# Mutating a helical minibinder against demethylmenaquinone methyltransferase

The target is demethylmenaquinone methyltransferase from Bacteroidota: MSEKQDKTIEIFNQIADNYDKINNRLSFGIDRIWRKKTIKYLKKFKSENILDISAGTGELTIELAKLNPTEIIAADPSEKMLEIAVKKFDKHNIKAKTTRCFAENMPFASDYFNLATCAFGIRNFASLQKGLQETYRVLKPQAIAAIIEFGMPKNKLWRFFYKFYFNKILPVRGHKMSKHNFAYSYLNSTVNSFPYGKDMENIFKENGFEILKTKAFSGGIAYLYIVRKFA

The starting binder has 77 residues: PSLPEYAAMARGYLGQWRAQLAEAEAALAAARANGDPDDRVEELEDRVTNLQTMIILLEGLLPIIERMVEEQRRRNQ

Predicted structure:
């Protein structure tokens, strides 16, 4: 168990109880729009067996159920996040299984899933390479992974406004809502240092994926990567 | 820029983006009516969604910035 894995669990366990409310408030609701848009792109792909990696409280898992899969597994290293997810699945009558694991070592058979997703989780992997290699391993040949992760706007004026909010306003609001300065300092550090766009595409390619689609959300605040397991 | 300048810039860009959204929505409606190729329609849908979410963010930020401006004025009095 790496130091980063331990730190990640500690942070998310601390904020689990109000995580969805805080994220929705901090994004002014656009995080839900990003998830719904992602499902729209995924409708044309096979989705019988779905794995939601770093599922957290299950917000994307709920949207994935709209693809009418036979099986969905929500995987996350935080037991507290998954406890909240199970309650949501019950509330929404969603038959989803939960599995506590790190993306770097998943207890699933090779070549099993038609579709894997990871929303806002890959920046928290202790080893991005190992997490992507495990994602590759569990996917069937030619199967799809859809990855959503923060980026940085390329437009200079929009980037300026985004950076002002992200660096000056968000830490104060996050602290007031969560009472945990450490959690939102961690968020800043992981986003600012993480690759996006073309750089992230190259990392996918290095791990055996073909890039089918890269979409910038909200002017580049987040990116959706739709990639295929290169047989 | 200062907080008042930042608020003024935000208000200006919000107006510009609302106009661009209206244009994008009209283009999308026309593309659908003309039966344009799926990739063209998708491109326009993406532009509409991107503008909508950028506007939502700036609409959410503006009251926060304006409150900060007012708090600064009260401290300077």

The site has a greasy side and a polar side. Binder helix 1 lies against target L157, W158, F160, F161 and F164. The long helix 2 starts beside target K37, Y41, K213 and K215, passes the S218 loop, and continues over hydrophobic F28, I30, Y165 and I169.

All structures and effects here are predictions, and none comes from a binding measurement. Each variant is built on the best design so far and compared with it. Mutations are always in the binder.

## L57K

L57K is a much poorer predicted binder, so leucine stays. L57 sits on helix 2 among target F28, I30 and W158. The lysine keeps F28 and I30 and hydrogen-bonds to the F28 backbone, but loses W158. That bond probably cannot repay the cost of putting a charge in such greasy surroundings.

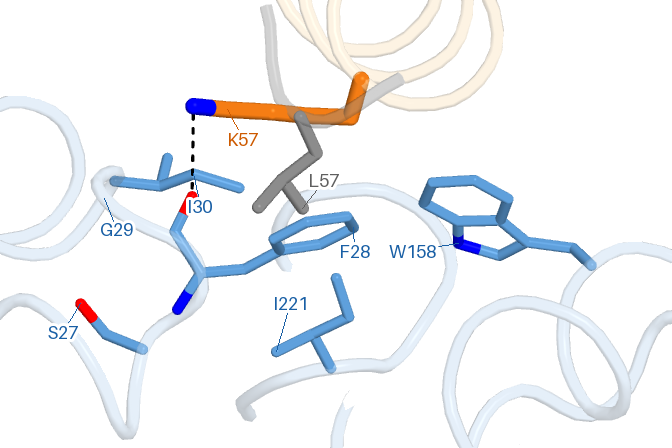
L57K near target F28, I30 and W158, with the old side chain gray, the new one orange and target residues blue. In every panel, a dashed line is a polar contact in that particular model; the text follows the consensus of the predictions, so the two can differ.

## D46E

With D46E, the design is a poorer predicted binder, and aspartate is retained. On helix 2, D46 forms salt bridges with target K37 and K215 and hydrogen-bonds to Y41. Glutamate keeps the latter two partners but loses K37, while binder E42 lets go of Y41 and K215. The charge is unchanged, so the extra length seems to be the problem.

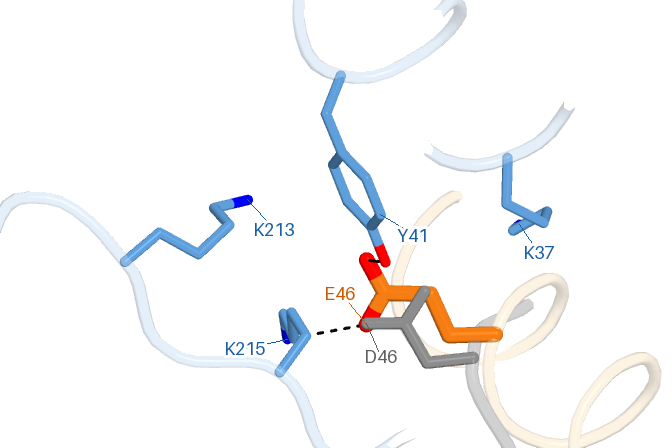
D46E beside target K37, Y41, K213 and K215.

## E45M + D46E + I56L

E45M + D46E + I56L makes a much poorer predicted binder and is discarded. Position 45 only grazes target K37 and K40 with either side chain. E46 again misses K37, binder E42 loses its salt bridges, and L56 largely gives up the hold I56 has on target F28 and I30. D46E is harmful alone, but the additional damage cannot be divided between the other mutations.

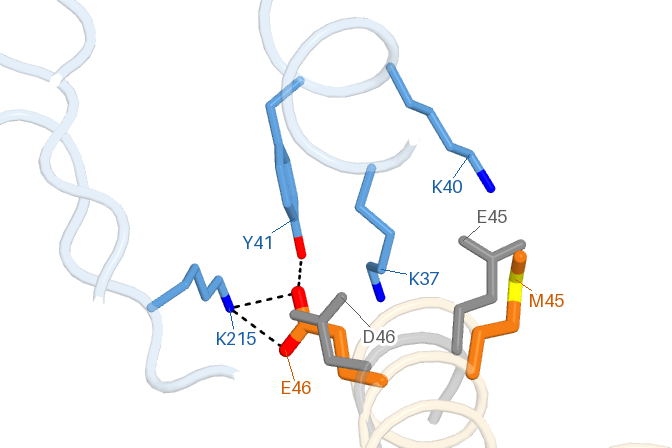
D46E and E45M with target K37, K40, Y41 and K215.

## E42N + L57A + I64T

A poorer predicted binder results from E42N + L57A + I64T, and none is kept. Neutral N42 loses target Y41, K213 and K215. Of the leucine's partners, A57 retains only W158, and T64 keeps I169 while losing F28 and R173. Helix 2 thus sheds contacts at both ends and in the middle, and any of these losses could matter.

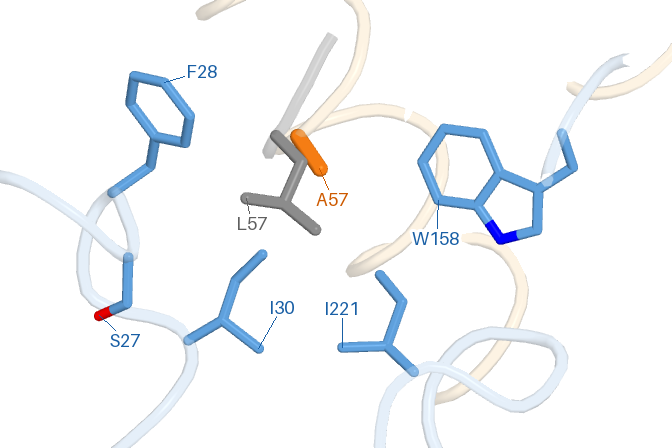
L57A among target F28, I30, W158 and I221.

## G60N

G60N leaves predicted binding about the same and is not adopted. G60, on helix 2, hardly reaches target F28. Asparagine rests against that ring, but binder I56 and I64 lose touch with it, which looks like an even trade.

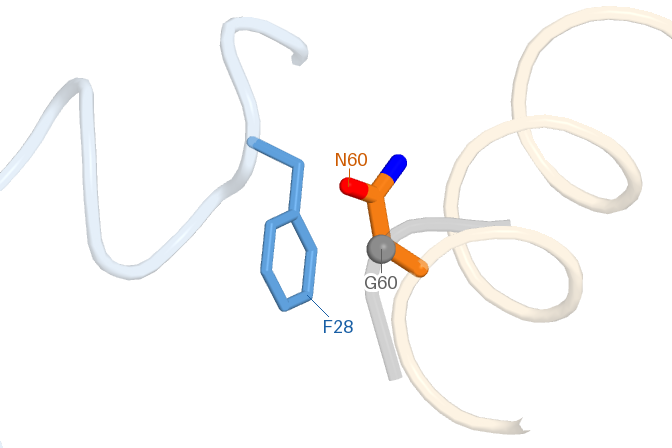
G60N next to target F28.

## E42Y + D46G + T53A

The E42Y + D46G + T53A variant is a far poorer predicted binder and is dropped. Its placement on the target is too uncertain to read contacts from. Chemically, it removes the carboxylates facing the target's lysines and the T53 hydroxyl that bonds to target S218. Glycine may also destabilize helix 2, though the individual effects cannot be separated.

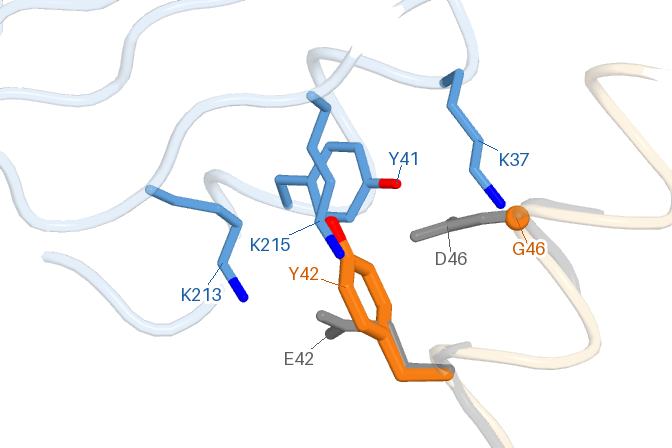
E42Y and D46G near target K37, Y41, K213 and K215, with the variant overlaid on the earlier design's pose.

## Y13L + N50Y + T53N

Combining Y13L + N50Y + T53N gives a much poorer predicted binder, so the starting design stands. On helix 1, L13 preserves the contacts with target L157 and F161. On helix 2, Y50 loses the asparagine's hydrogen bonds to the target backbone at A216 and S218, and N53 keeps I30 but loses I33 and S218. Binder E42 also disengages. Disruption around the target loop is a plausible cause, though no mutation is isolated.

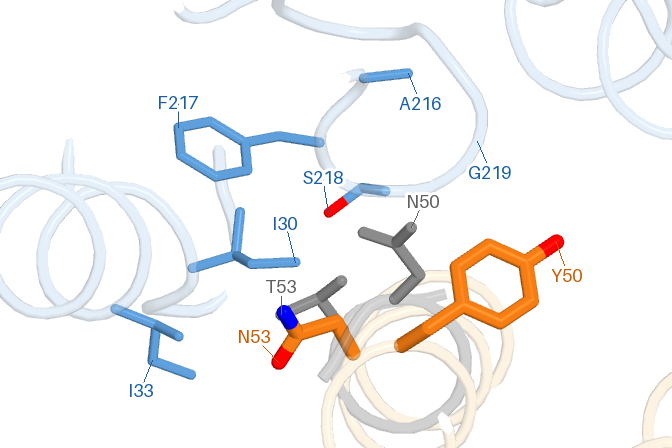
T53N and N50Y beside target I30, I33 and the A216 to G219 stretch.

## E42M + M54N + L57F

E42M + M54N + L57F is a poorer predicted binder and is set aside. M42 touches target K40 and Y41 but cannot form salt bridges. N54 keeps W158 and loses S218, placing a polar amide beside an aromatic ring. F57 keeps F28 and W158 while trading I30 for Y162 and Y165. With gains and losses mixed, this result cannot judge any one mutation.

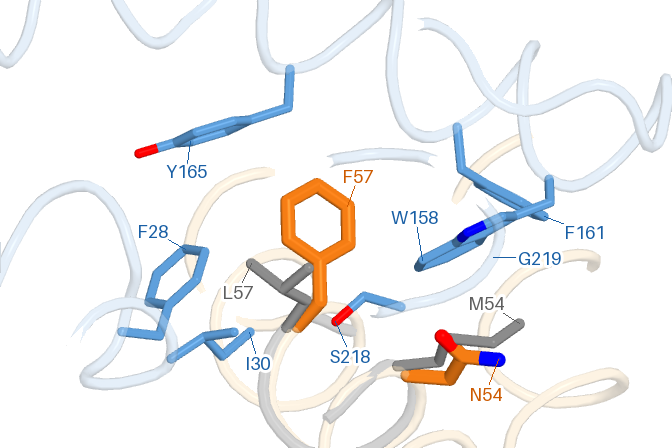
L57F and M54N with target F28, I30, W158, Y165 and S218.

## G60K

Predicted binding is essentially unchanged by G60K, and glycine remains. Like asparagine, lysine reaches target F28, while some helix 1 contacts shift. Position 60 appears to be an edge position with room for a polar side chain and little to gain from one.

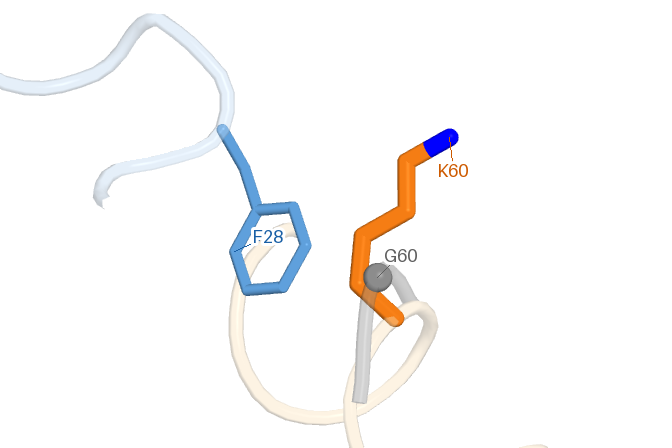
G60K alongside target F28.

## Y13Q + D46N + I64V

Y13Q + D46N + I64V yields a poorer predicted binder and goes no further. Q13 only brushes target L157 and F161, where tyrosine sits firmly. N46 hydrogen-bonds to K37 and Y41 but has no charge, and binder E42 loses its salt bridges too. The shorter V64 holds I169 but not F28 or R173. Weaker packing and lost charge pairing may both contribute.

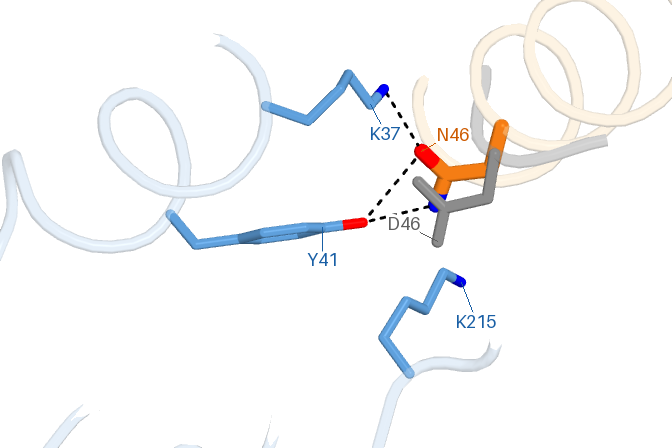
D46N facing target K37, Y41 and K215.

## L57F

On its own, L57F is a better predicted binder and becomes the best design so far. The ring keeps target F28 and W158, gives up I30, and reaches Y162 and Y165. Binder Y6 also gains contacts with target Y165 and I169.

Phenylalanine probably fills this aromatic pocket more fully than leucine, which fits the setbacks with lysine and the alanine-containing variant. It also suggests that E42M, M54N or both masked its benefit earlier.

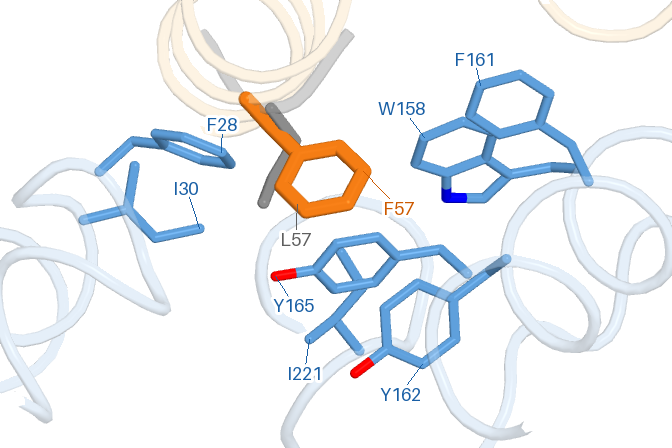
L57F surrounded by target F28, I30, W158, F161, Y162, Y165 and I221.

## Y6I

Added to the L57F design, Y6I is a comparable predicted binder and is not taken up. Y6, on helix 1, hydrogen-bonds to the target backbone at F161 and Y165 and touches F161, F164 and I169. Isoleucine loses those bonds and I169 but nestles against F160, F161 and F164. Hydrophobic contact appears to be an adequate substitute.

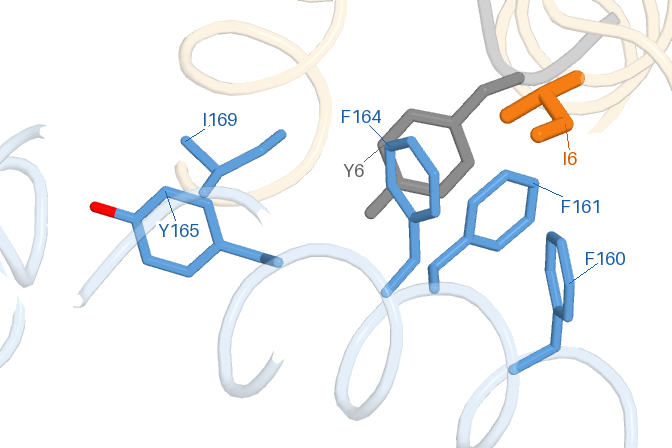
Y6I against target F160, F161, F164, Y165 and I169.

## A10I

A10I makes no real difference to predicted binding, so alanine stays. Either side chain meets target F161 from helix 1. The added bulk finds no new partner, and neighboring binder Y6 exchanges its Y165 and I169 contacts for F160.

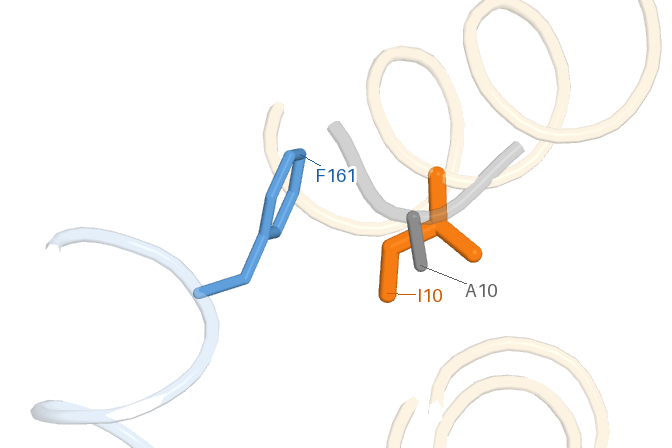
A10I beside target F161.

## L61R

L61R turns the design into a much poorer predicted binder and is rejected. From helix 2, L61 contacts target F28, F161 and Y165. Arginine loses F161 and makes no salt bridge, while binder Y13 loses target W158. As at position 57, a charge among aromatic rings is the likely penalty.

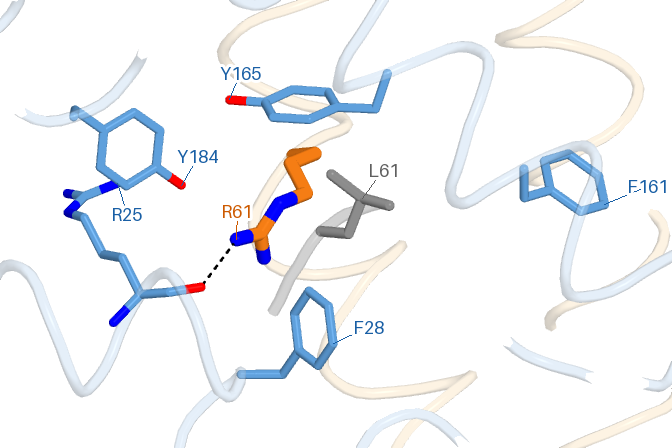
L61R with target R25, F28, F161, Y165 and Y184.

## Y6I + W17L + R40Y

Y6I + W17L + R40Y is a better predicted binder, and all three mutations join L57F in the best design so far. I6 lies against target F160 and F164. L17 gives up the tryptophan's contact with target W158, and binder position 40 has no stable target contact as arginine or tyrosine. Further along helix 2, I64 and M68 gain target I169, and I65 gains F164.

Y6I alone is neutral, so the gain seems to need W17L, R40Y or both, possibly together with Y6I. The contacts do not clearly explain it.

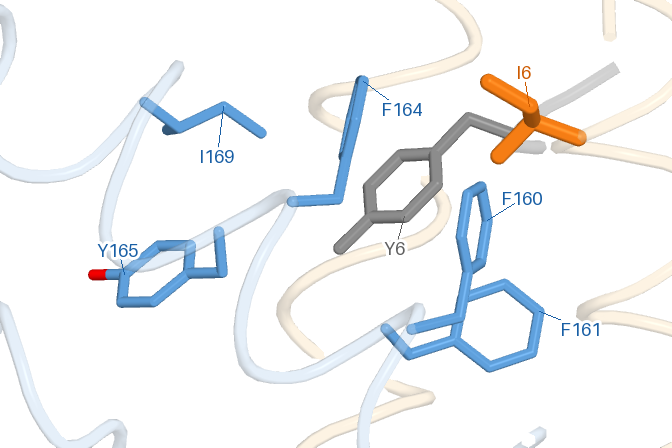
Y6I near target F160, F161, F164, Y165 and I169.

## I6T

With I6T, predicted binding holds roughly level, and isoleucine is kept. Threonine retains target F160 but loses F164, which binder M68 picks up. Tyrosine, isoleucine and threonine have all been tolerated here, suggesting an undemanding position.

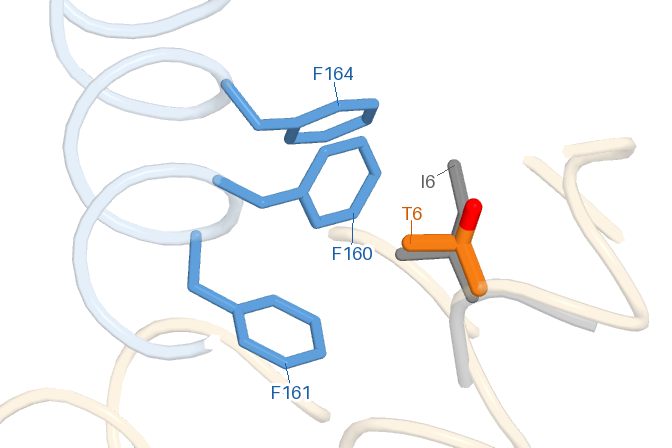
I6T next to target F160, F161 and F164.

## M9L + D46S + N50D

M9L + D46S + N50D is an equally good predicted binder, or nearly so, and is not carried forward. L9 loses target F160 and only skims F161. S46 hydrogen-bonds to K37, Y41 and K215, while D50 takes over the salt bridges to K37 and K215 and keeps the S218 backbone bond. Binder E42 loses Y41 and K213.

The negative charge has moved about a helical turn and reaches the same lysines. That probably compensates for losing D46, although neither mutation is tested alone.

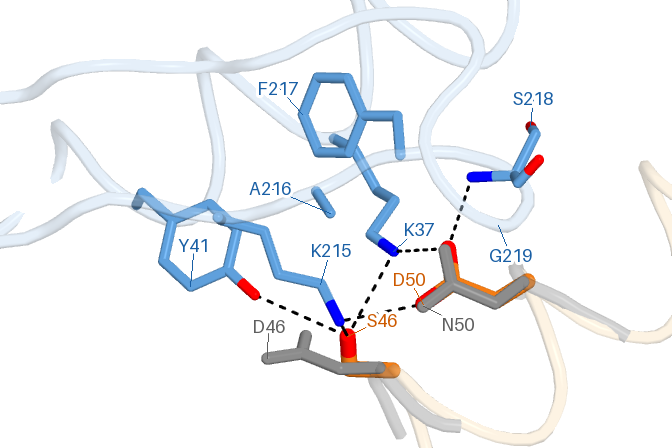
N50D and D46S with target K37, Y41, K215, A216 and S218.

## T53S

T53S has little effect on predicted binding, and threonine stays. Serine keeps target I30 and the hydrogen bond to S218, losing only I33. The methyl group looks dispensable. The hydroxyl may matter more, since both variants lacking it fare badly, but those carry other mutations too.

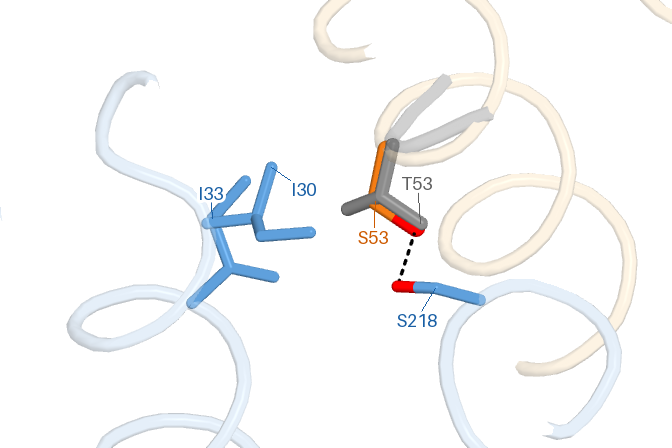
T53S with target I30, I33 and S218.

## What this target wants from a binder

The best design overall carries Y6I + W17L + R40Y + L57F and is a much better predicted binder than the start, with a confidently modelled interface.

Its sequence is: PSLPEIAAMARGYLGQLRAQLAEAEAALAAARANGDPDDYVEELEDRVTNLQTMIIFLEGLLPIIERMVEEQRRRNQ

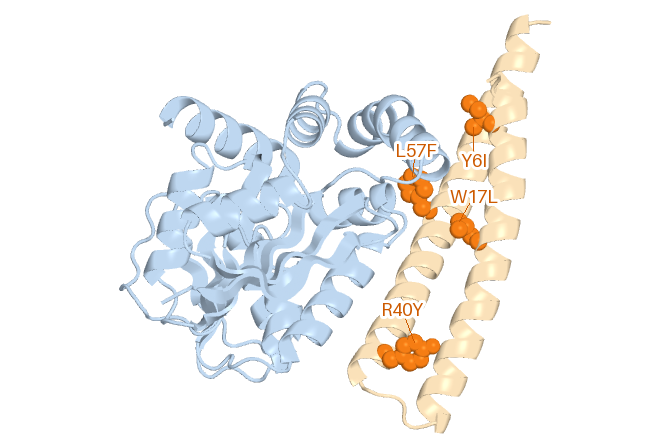
The final complex, with the target pale blue, the binder pale orange and the side chains that differ from the start as orange spheres.

The predictions favor a hydrophobic center on helix 2. Binder position 57 does best with phenylalanine, which meets target F28, W158, Y162, Y165 and I221, and position 61 prefers leucine to arginine. Avoid positive charge at either. Binder Y13, M54, I56 and I64 add surrounding packing, although the evidence for keeping them comes only from combined mutations.

On the polar side, the predictions favor a carboxylate that reaches both target K37 and K215. Aspartate at binder position 46 does this, as does D50 alongside S46, whereas glutamate at 46 misses K37. Small hydrogen-bonding side chains seem to suit the S218 loop: asparagine or aspartate at 50, and threonine or serine at 53. Every variant replacing E42 is predicted to be poorer, but none isolates it, and its contacts can be lost without a net penalty.

Binder positions 6, 10 and 60 tolerate the substitutions tried. L17 and Y40 are worth keeping together with I6, though their contribution is unexplained. Extra contacts at the rim bring little predicted benefit, while filling the aromatic pocket gives the clearest gain from a single mutation.